Student: The target is the HMA domain-containing protein from Lachnospiraceae, with this sequence: MLDVQREEIAAAKIKRKKRKLTGPVIAKKTMFITGMHCEHCVQSVTDSLNRIDGVSARVDLNKSCAEISLDREIGEDILICAVEKAGFLVESIQS
The binder is a nanobody, and its starting sequence is: DVQLQESGGGLVQAGGSLRLSCAASGSWSSYSSMGWWRQAPGKEREFVARIFSSGTIFLADSVKGRFTISIDSAENTLALQMNRLKPEDTAVYYCFAYSGITYWGQGTQVTVSS

In silico complex, binder last:
Amino acid sequence: MLDVQREEIAAAKIKRKKRKLTGPVIAKKTMFITGMHCEHCVQSVTDSLNRIDGVSARVDLNKSCAEISLDREIGEDILICAVEKAGFLVESIQS
Amino acid sequence: DVQLQESGGGLVQAGGSLRLSCAASGSWSSYSSMGWWRQAPGKEREFVARIFSSGTIFLADSVKGRFTISIDSAENTLALQMNRLKPEDTAVYYCFAYSGITYWGQGTQVTVSS
Repeated sequence: MLDVQREEIAAAKIKRKKRKLTGPVIAKKTMFITGMHCEHCVQSVTDSLNRIDGVSARVDLNKSCAEISLDREIGEDILICAVEKAGFLVESIQS
Repeated sequence: DVQLQESGGGLVQAGGSLRLSCAASGSWSSYSSMGWWRQAPGKEREFVARIFSSGTIFLADSVKGRFTISIDSAENTLALQMNRLKPEDTAVYYCFAYSGITYWGQGTQVTVSS
């Protein structure tokens, strides 16, 4: 009961956070992340990235990555630190 | 190509200190950040410390005040000074270098006995 409902609510939250950009997207990045195994992991990474002004991120657990859209210039060090603070390993960032 | 080699691991009593070093085949100045992760038996890898080329340092909360990360540019070595070690610090410690992707060392064992 709760597990299915929780997954659906988490997916809806992720979609809403992905739409927070109000300006044009100037860059897109794919961040490959190790250690995400459940929806709580996805939520933590998503929240950490989306807390950054100018960042819209959607996490794909099956592909072990975050798709990141930026509406301003943001250093990769800021993105990396956010994910590491959440407890997950950044393997690479592809533009 | 990038080759990273850790040294300085070993067995130490709780409350003791160790200094890990990581040598790189190329200059550390060519990377945007470098640092250390660790993995205890049966656990996920855990972030320890990262130093950016800007000089900015990021430490895991569990090691703040006890561990210090530094680069010795003259010796081209990355170091992790580990003080007031606890049994919970027991792990294989991996150095890494990042420049678009992450390169890893082979790891060095640190064992902290009570």

Tutor: Everything we say about structure and binding comes from computed models of the complex and how favorable their interfaces look, not from laboratory measurement.

Student: The starting design is the first parent sequence. In round one the mutation is F58W, in CDR2. F58 lies against C81, E84 and K85 on a target helix. What does the larger aromatic do?

Tutor: Predicted affinity is essentially unchanged, so the parent sequence stays. W58 still rests on C81 and K85 but no longer on E84. Both side chains are large, flat and mostly greasy, which probably explains why one can stand in for the other here.

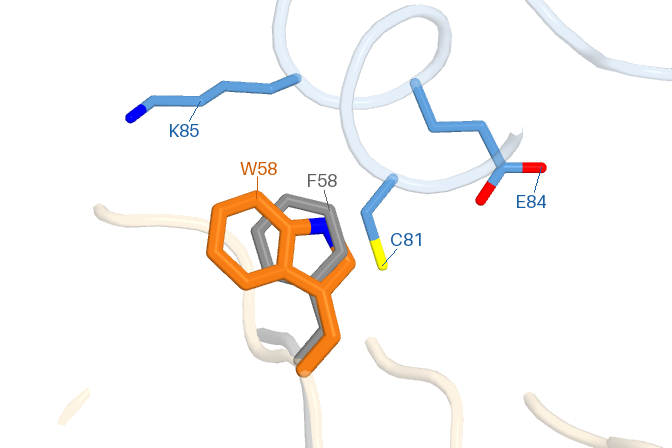
Close-up of F58W, with the old side chain in gray, the new one in orange and target residues C81, E84 and K85 in blue. Dashes in these pictures mark polar contacts in a single prediction; the text counts only contacts that most of the models share.

Student: Next is R50N, also in CDR2. R50 packs against the target's I80 and forms a salt bridge with E84. Asparagine is shorter and has no charge. How does it fare?

Tutor: The modelled interaction gets much weaker, and the parent sequence is kept. The model finds no placement for N50 that can be trusted, so there are no new contacts to read. A neutral side chain can't form a salt bridge with E84, and that loss is the likely cause.

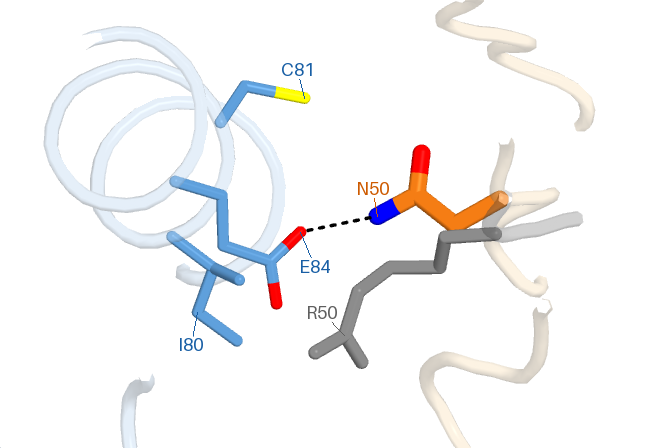
Close-up of R50N beside target residues I80, C81 and E84.

Student: Round three moves to CDR3 with two mutations together, G100V and T102R. The backbone of G100 hydrogen-bonds with the backbone of I93, on a target strand. What does T102 do?

Tutor: T102 does more. Its side chain hydrogen-bonds to the backbone of V90 and E91, its own backbone pairs with that of E91, and it packs on E91 as well. With both mutations in place, the design is predicted to bind worse, and it is dropped. Neither new residue is placed reliably. Two bulkier side chains may crowd a stretch that lies close to the strand, but this round can't say which one matters more.

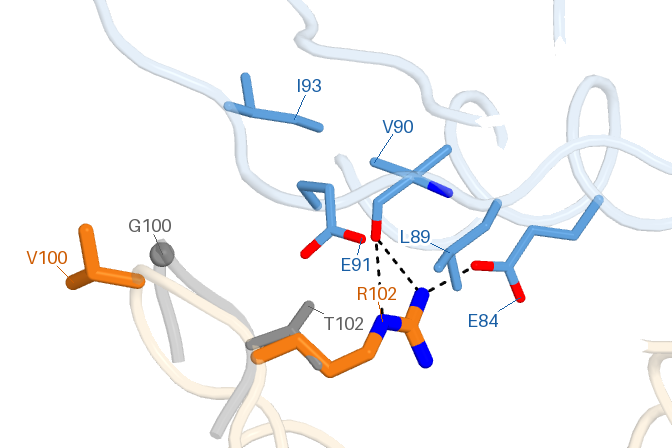
Close-up of G100V and T102R near target residues E84, L89, V90, E91 and I93.

Student: What about I101V, between those two positions? I101 packs on the target's S92, and valine is only slightly smaller.

Tutor: Computed binding stays level, so the parent sequence doesn't change. V101 makes only light contact with E91 and S92. The two side chains are both greasy and close in size, so a small effect is unsurprising.

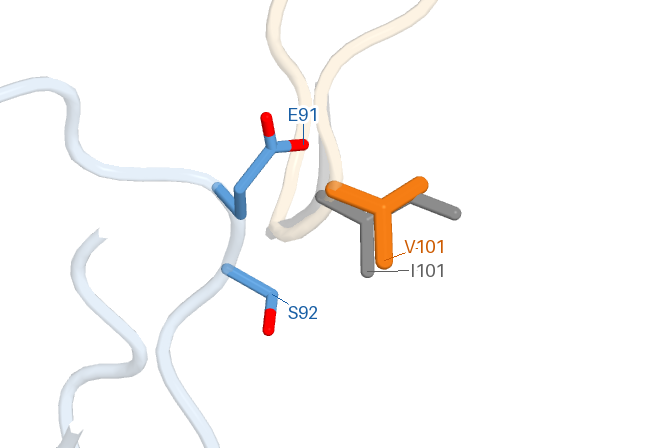
Close-up of I101V beside target residues E91 and S92.

Student: Round five returns to the arginine that pairs with E84, this time as R50G. Glycine has no side chain at all. What happens?

Tutor: The predicted effect is strongly negative, and the mutation isn't carried forward. G50 has no dependable position in the model. Glycine offers neither a charge for E84 nor any bulk to cover I80, which fits the result for asparagine at the same position.

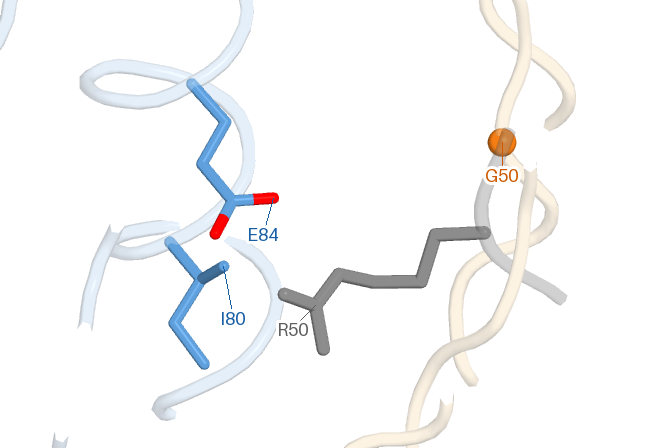
Close-up of R50G beside target residues I80 and E84.

Student: Now T102G, on its own. Glycine still has a backbone that could pair with E91, but it lacks threonine's side chain. Is the backbone enough?

Tutor: Apparently not: predicted affinity decreases sharply, and the parent sequence remains. The model gives no clear view of G102. The mutation removes the side chain that packs on E91 and hydrogen-bonds to the strand, and glycine is also more flexible. Either could contribute, and this round doesn't separate them.

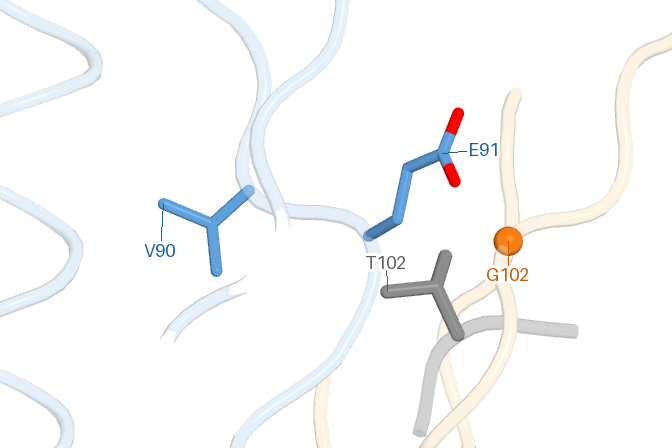
Close-up of T102G beside target residues V90 and E91.

Student: Round seven changes two CDR2 phenylalanines at once, F52L and F58H. F52 packs on D77 and C81, while F58 covers C81, E84 and K85. How does the pair do?

Tutor: Computed binding goes down a long way, so both phenylalanines stay. Neither L52 nor H58 has a settled pose. Leucine is greasy but not aromatic, and histidine is aromatic but more polar, so together they probably give the helix a poorer greasy cover. The share of each mutation is unknown.

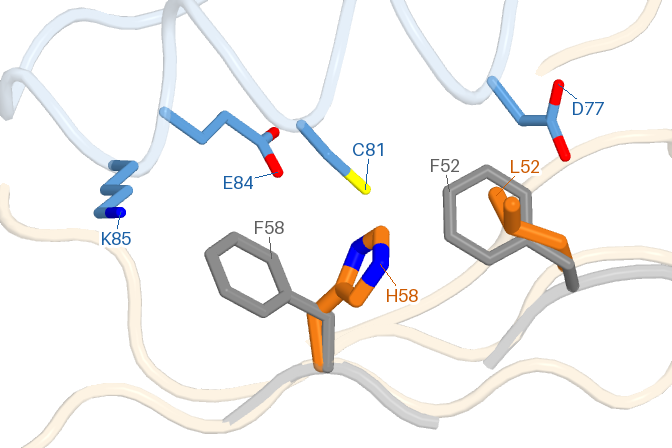
Close-up of F52L and F58H, laid onto the earlier design's pose, with target residues D77, C81, E84 and K85.

Student: Then three mutations arrive together: F58A in CDR2, with Y98R and G100V in CDR3. We've met F58 and G100. What is Y98's role?

Tutor: Y98 hydrogen-bonds to the target's E76 and packs on I80. The triple mutant is predicted to bind far worse, and the parent sequence is retained. None of the three new residues can be located with confidence. Alanine is too small to replace the cover F58 gives, and arginine swaps an aromatic ring for a charged chain next to greasy I80. Both are plausible causes, but neither is isolated.

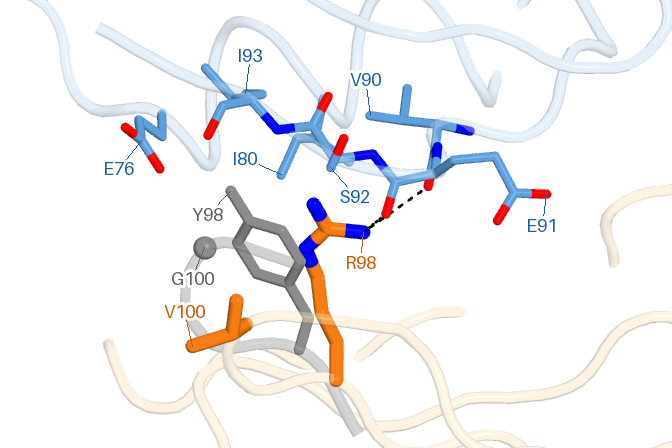
Close-up of Y98R and G100V near target residues E76, I80, V90, E91, S92 and I93.

Student: Round nine keeps F58 but has Y98R again, with G100A and T102S. Alanine and serine are small changes from glycine and threonine. Does that make the set easier to accept?

Tutor: No, the modelled interaction again becomes much weaker, and nothing is carried forward. The new side chains have no reliable placement. Y98R is common to this round and the last, which makes it a suspect, but it has never been tested alone. Serine could in principle still hydrogen-bond as threonine does, so the contacts leave the cause open.

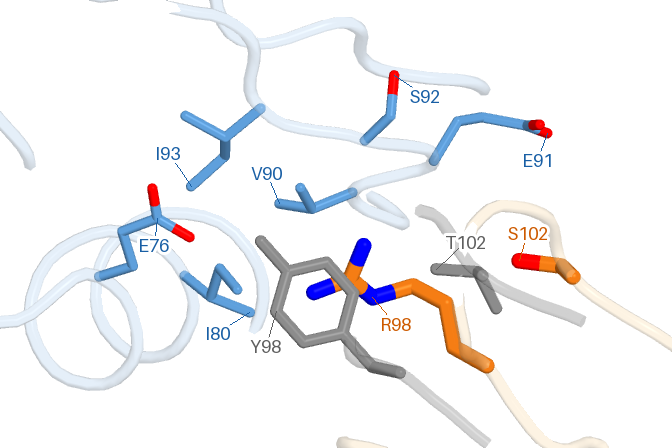
Close-up of Y98R and T102S near target residues E76, I80, V90, E91, S92 and I93.

Student: Next come F52Y and I101F. F52 sits on D77 and C81, and I101 sits on S92. One mutation adds a hydroxyl to a ring, and the other turns a mid-sized greasy residue into a large one. What is the outcome?

Tutor: The predicted effect is negative, so the parent sequence stands. The model doesn't fix either new residue in place. Tyrosine's added polarity may suit the surface around C81 less well than plain phenylalanine, though the larger residue at 101 could equally be to blame.

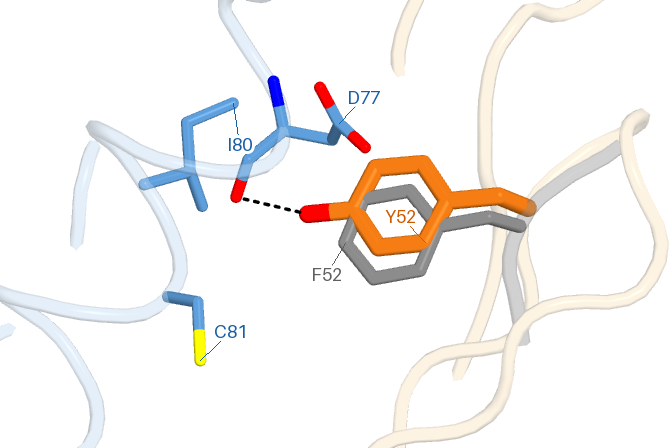
Close-up of F52Y beside target residues D77, I80 and C81.

Student: Round eleven is T56Y in CDR2. In the parent sequence, T56 has no lasting contact with the target. Can a mutation there matter?

Tutor: It does here: the design is predicted to bind better, and T56Y becomes part of the new parent sequence. Y56 reaches the target only lightly, at C81. A large aromatic side chain can offer surface that a small threonine can't, but so slight a contact explains the gain only in part.

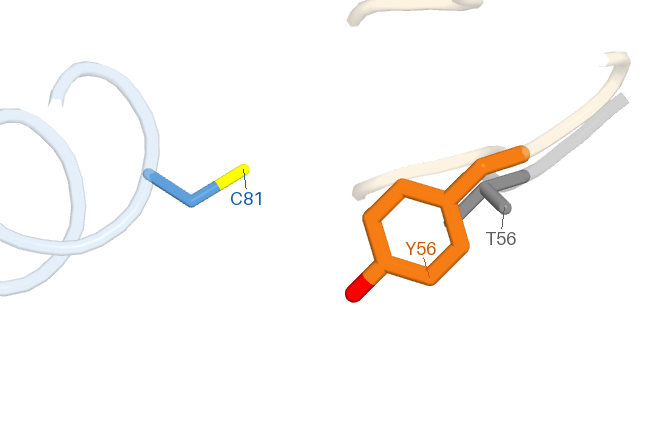
Close-up of T56Y beside target residue C81.

Student: With Y56 in place, the next pair is R50V and I101F. Valine could still cover I80, but it can't pair with E84. I101 packs on S92. What do the predictions say?

Tutor: Predicted affinity drops steeply, and the parent sequence with Y56 is kept. Neither V50 nor F101 is modelled clearly. Valine is greasy but uncharged, so the lost salt bridge to E84 is again the likeliest reason, with some uncertainty because I101F came along too.

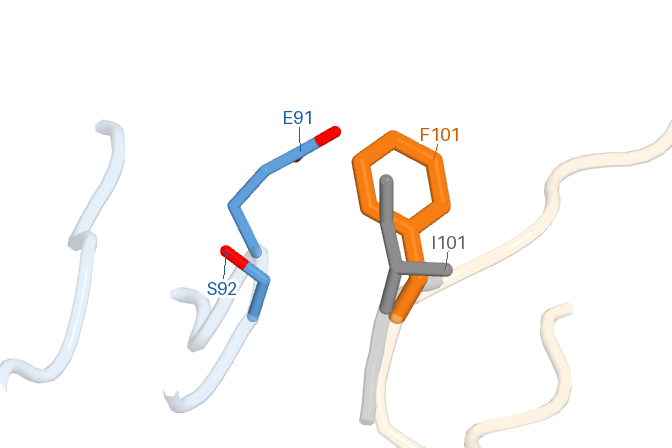
Close-up of I101F beside target residues E91 and S92.

Student: Round thirteen combines Y56T, which restores the starting residue, with G100S. Y56 grazes C81, and G100 pairs through its backbone with I93. How does this one come out?

Tutor: Computed binding goes down, so Y56 and G100 both stay. T56 has no steady contact with the target, while S100 keeps the backbone hydrogen bond with I93. Undoing T56Y would be expected to cost something by itself, since that mutation helped alone. Whether serine adds to the loss can't be told.

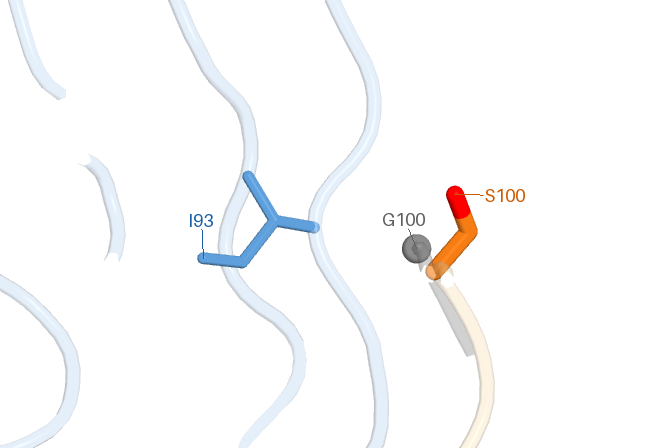
Close-up of G100S beside target residue I93.

Student: The next set is Y31F in CDR1, with Y98F and I101R in CDR3. Y31 has no steady contact, Y98 hydrogen-bonds to E76 and packs on I80, and I101 packs on S92. Y98F gives up a hydroxyl. Does that hurt?

Tutor: The three together are predicted to bind better, and all of them enter the parent sequence. F98 loses the hydrogen bond to E76 but packs on both I80 and I93. R101 still lies on S92, and F31 still has no steady contact. A ring without a polar group probably suits those two greasy target residues, but the gain belongs to the set, not to any one mutation.

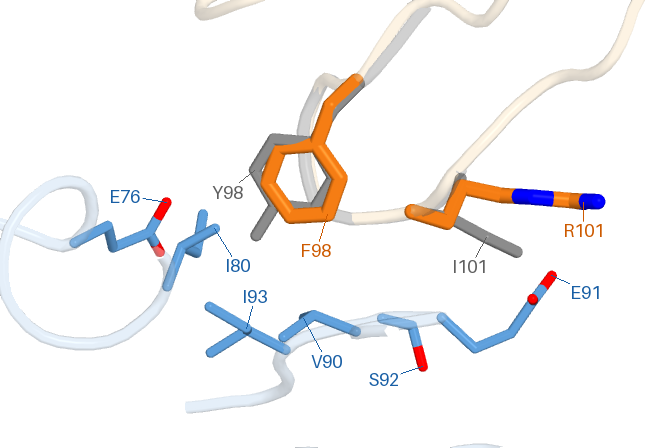
Close-up of Y98F and I101R near target residues E76, I80, V90, E91, S92 and I93.

Student: Round fifteen pairs F58M with R101Y. F58 still covers C81, E84 and K85, and R101 rests on S92. Methionine is greasy but has no ring. Does it do the same job?

Tutor: The pair is predicted to bind worse, so F58 and R101 remain. Yet M58 touches the same three target residues, and Y101 still packs on S92. Elsewhere, S32 gains a hydrogen bond to E76, F52 reaches I80 and Y56 packs on C81, while the framework residue F47 loses E84. The contacts don't account for this result.

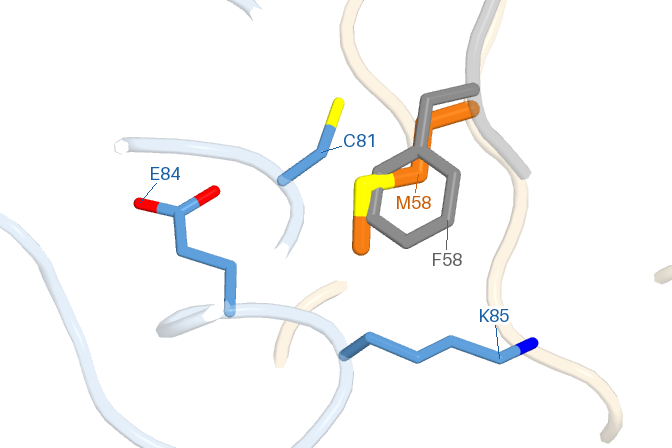
Close-up of F58M beside target residues C81, E84 and K85.

Student: Now position 58 is changed alone, with F58Y. The ring stays and a hydroxyl is added. Is that a gentle change?

Tutor: It still costs something: the modelled interaction gets weaker, and F58 is kept. Y58 packs on C81 and K85 but not E84. That lost contact isn't a full explanation, because W58 lost it too and came out level, though in an earlier parent sequence. The added hydroxyl may simply be less welcome there.

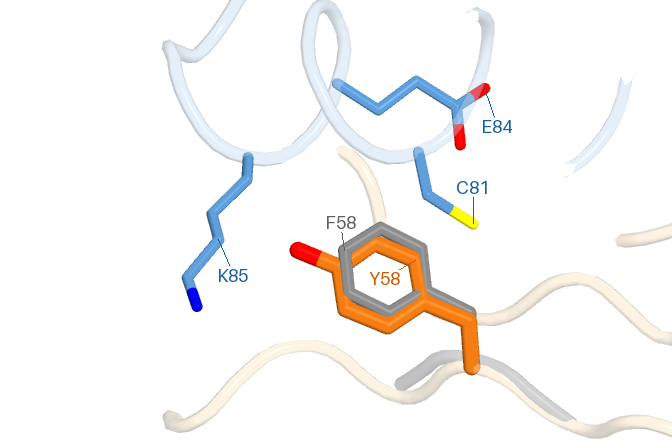
Close-up of F58Y beside target residues C81, E84 and K85.

Student: Then S32T in CDR1 comes with T102I in CDR3. S32 has no steady contact in the parent sequence. T102 uses its side chain to hydrogen-bond with the strand, and isoleucine can't do that. Which way does this go?

Tutor: Predicted affinity increases, and both mutations join the parent sequence. T32 now hydrogen-bonds to E76. I102 keeps its backbone hydrogen bond with E91 and its packing there, though the side chain's hydrogen bonds are gone. F98 also spreads onto E76, V90 and S92. That broader greasy contact may outweigh the lost polar ones, but the two mutations can't be credited separately.

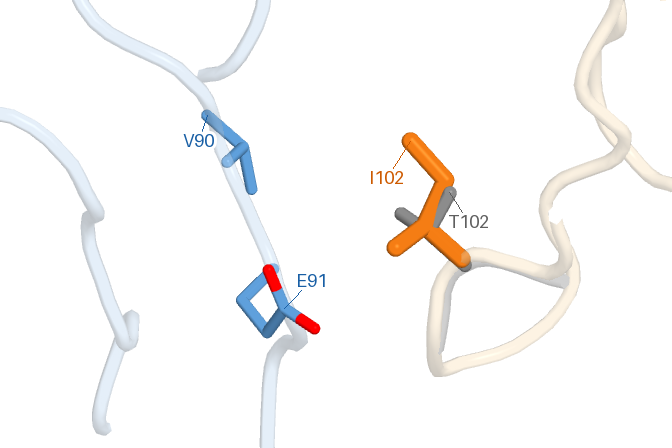
Close-up of T102I beside target residues V90 and E91.

Student: So which design is best overall?

Tutor: The one from that last round. It differs from the start by Y31F, S32T, T56Y, Y98F, I101R and T102I, and it is predicted to bind far better than the starting design. Its sequence is: DVQLQESGGGLVQAGGSLRLSCAASGSWSSFTSMGWWRQAPGKEREFVARIFSSGYIFLADSVKGRFTISIDSAENTLALQMNRLKPEDTAVYYCFAFSGRIYWGQGTQVTVSS

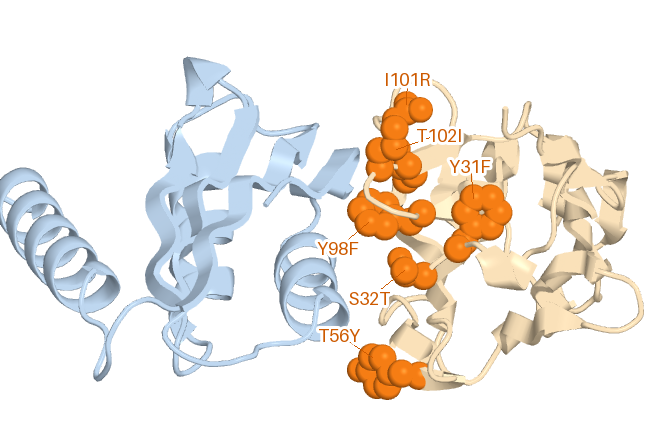
The whole final complex, with the target in pale blue, the binder in pale orange and the side chains that differ from the start as orange spheres.

Student: What does this target want from a binder?

Tutor: The predictions favor a binder that covers the helix from E76 to K85 and runs along the strand from L89 to I93. Position 50 needs a positive charge: R50 faces E84, and every neutral replacement was predicted to be far worse, two of them as single mutations.

Position 58 favors a large, mostly greasy aromatic. Phenylalanine and tryptophan came out level, tyrosine worse, and histidine, alanine and methionine appeared only in losing combinations. F52 looks similar, but its leucine and tyrosine versions were never tested alone. At 56, tyrosine is favored over threonine.

In CDR3, position 98 seems to want a greasy ring against I80 and I93. Phenylalanine arrived in a winning set and arginine in two losing ones, so that lesson is likely but not isolated. G100 is best left alone, as every set that changed it lost, though always with other mutations present. Position 102 needs a side chain that packs on E91: glycine alone was costly, while isoleucine came with a gain. Position 101 is more tolerant, since valine made no difference and arginine sat in a winning set, but the sets with phenylalanine or tyrosine there lost.

The things to avoid, then, are removing the charge at 50, shrinking the side chain at 102, and adding polarity at 58. The framework residues W37, E44, F47 and W104 also touch the target in the final model, but none was varied, so their importance remains untested.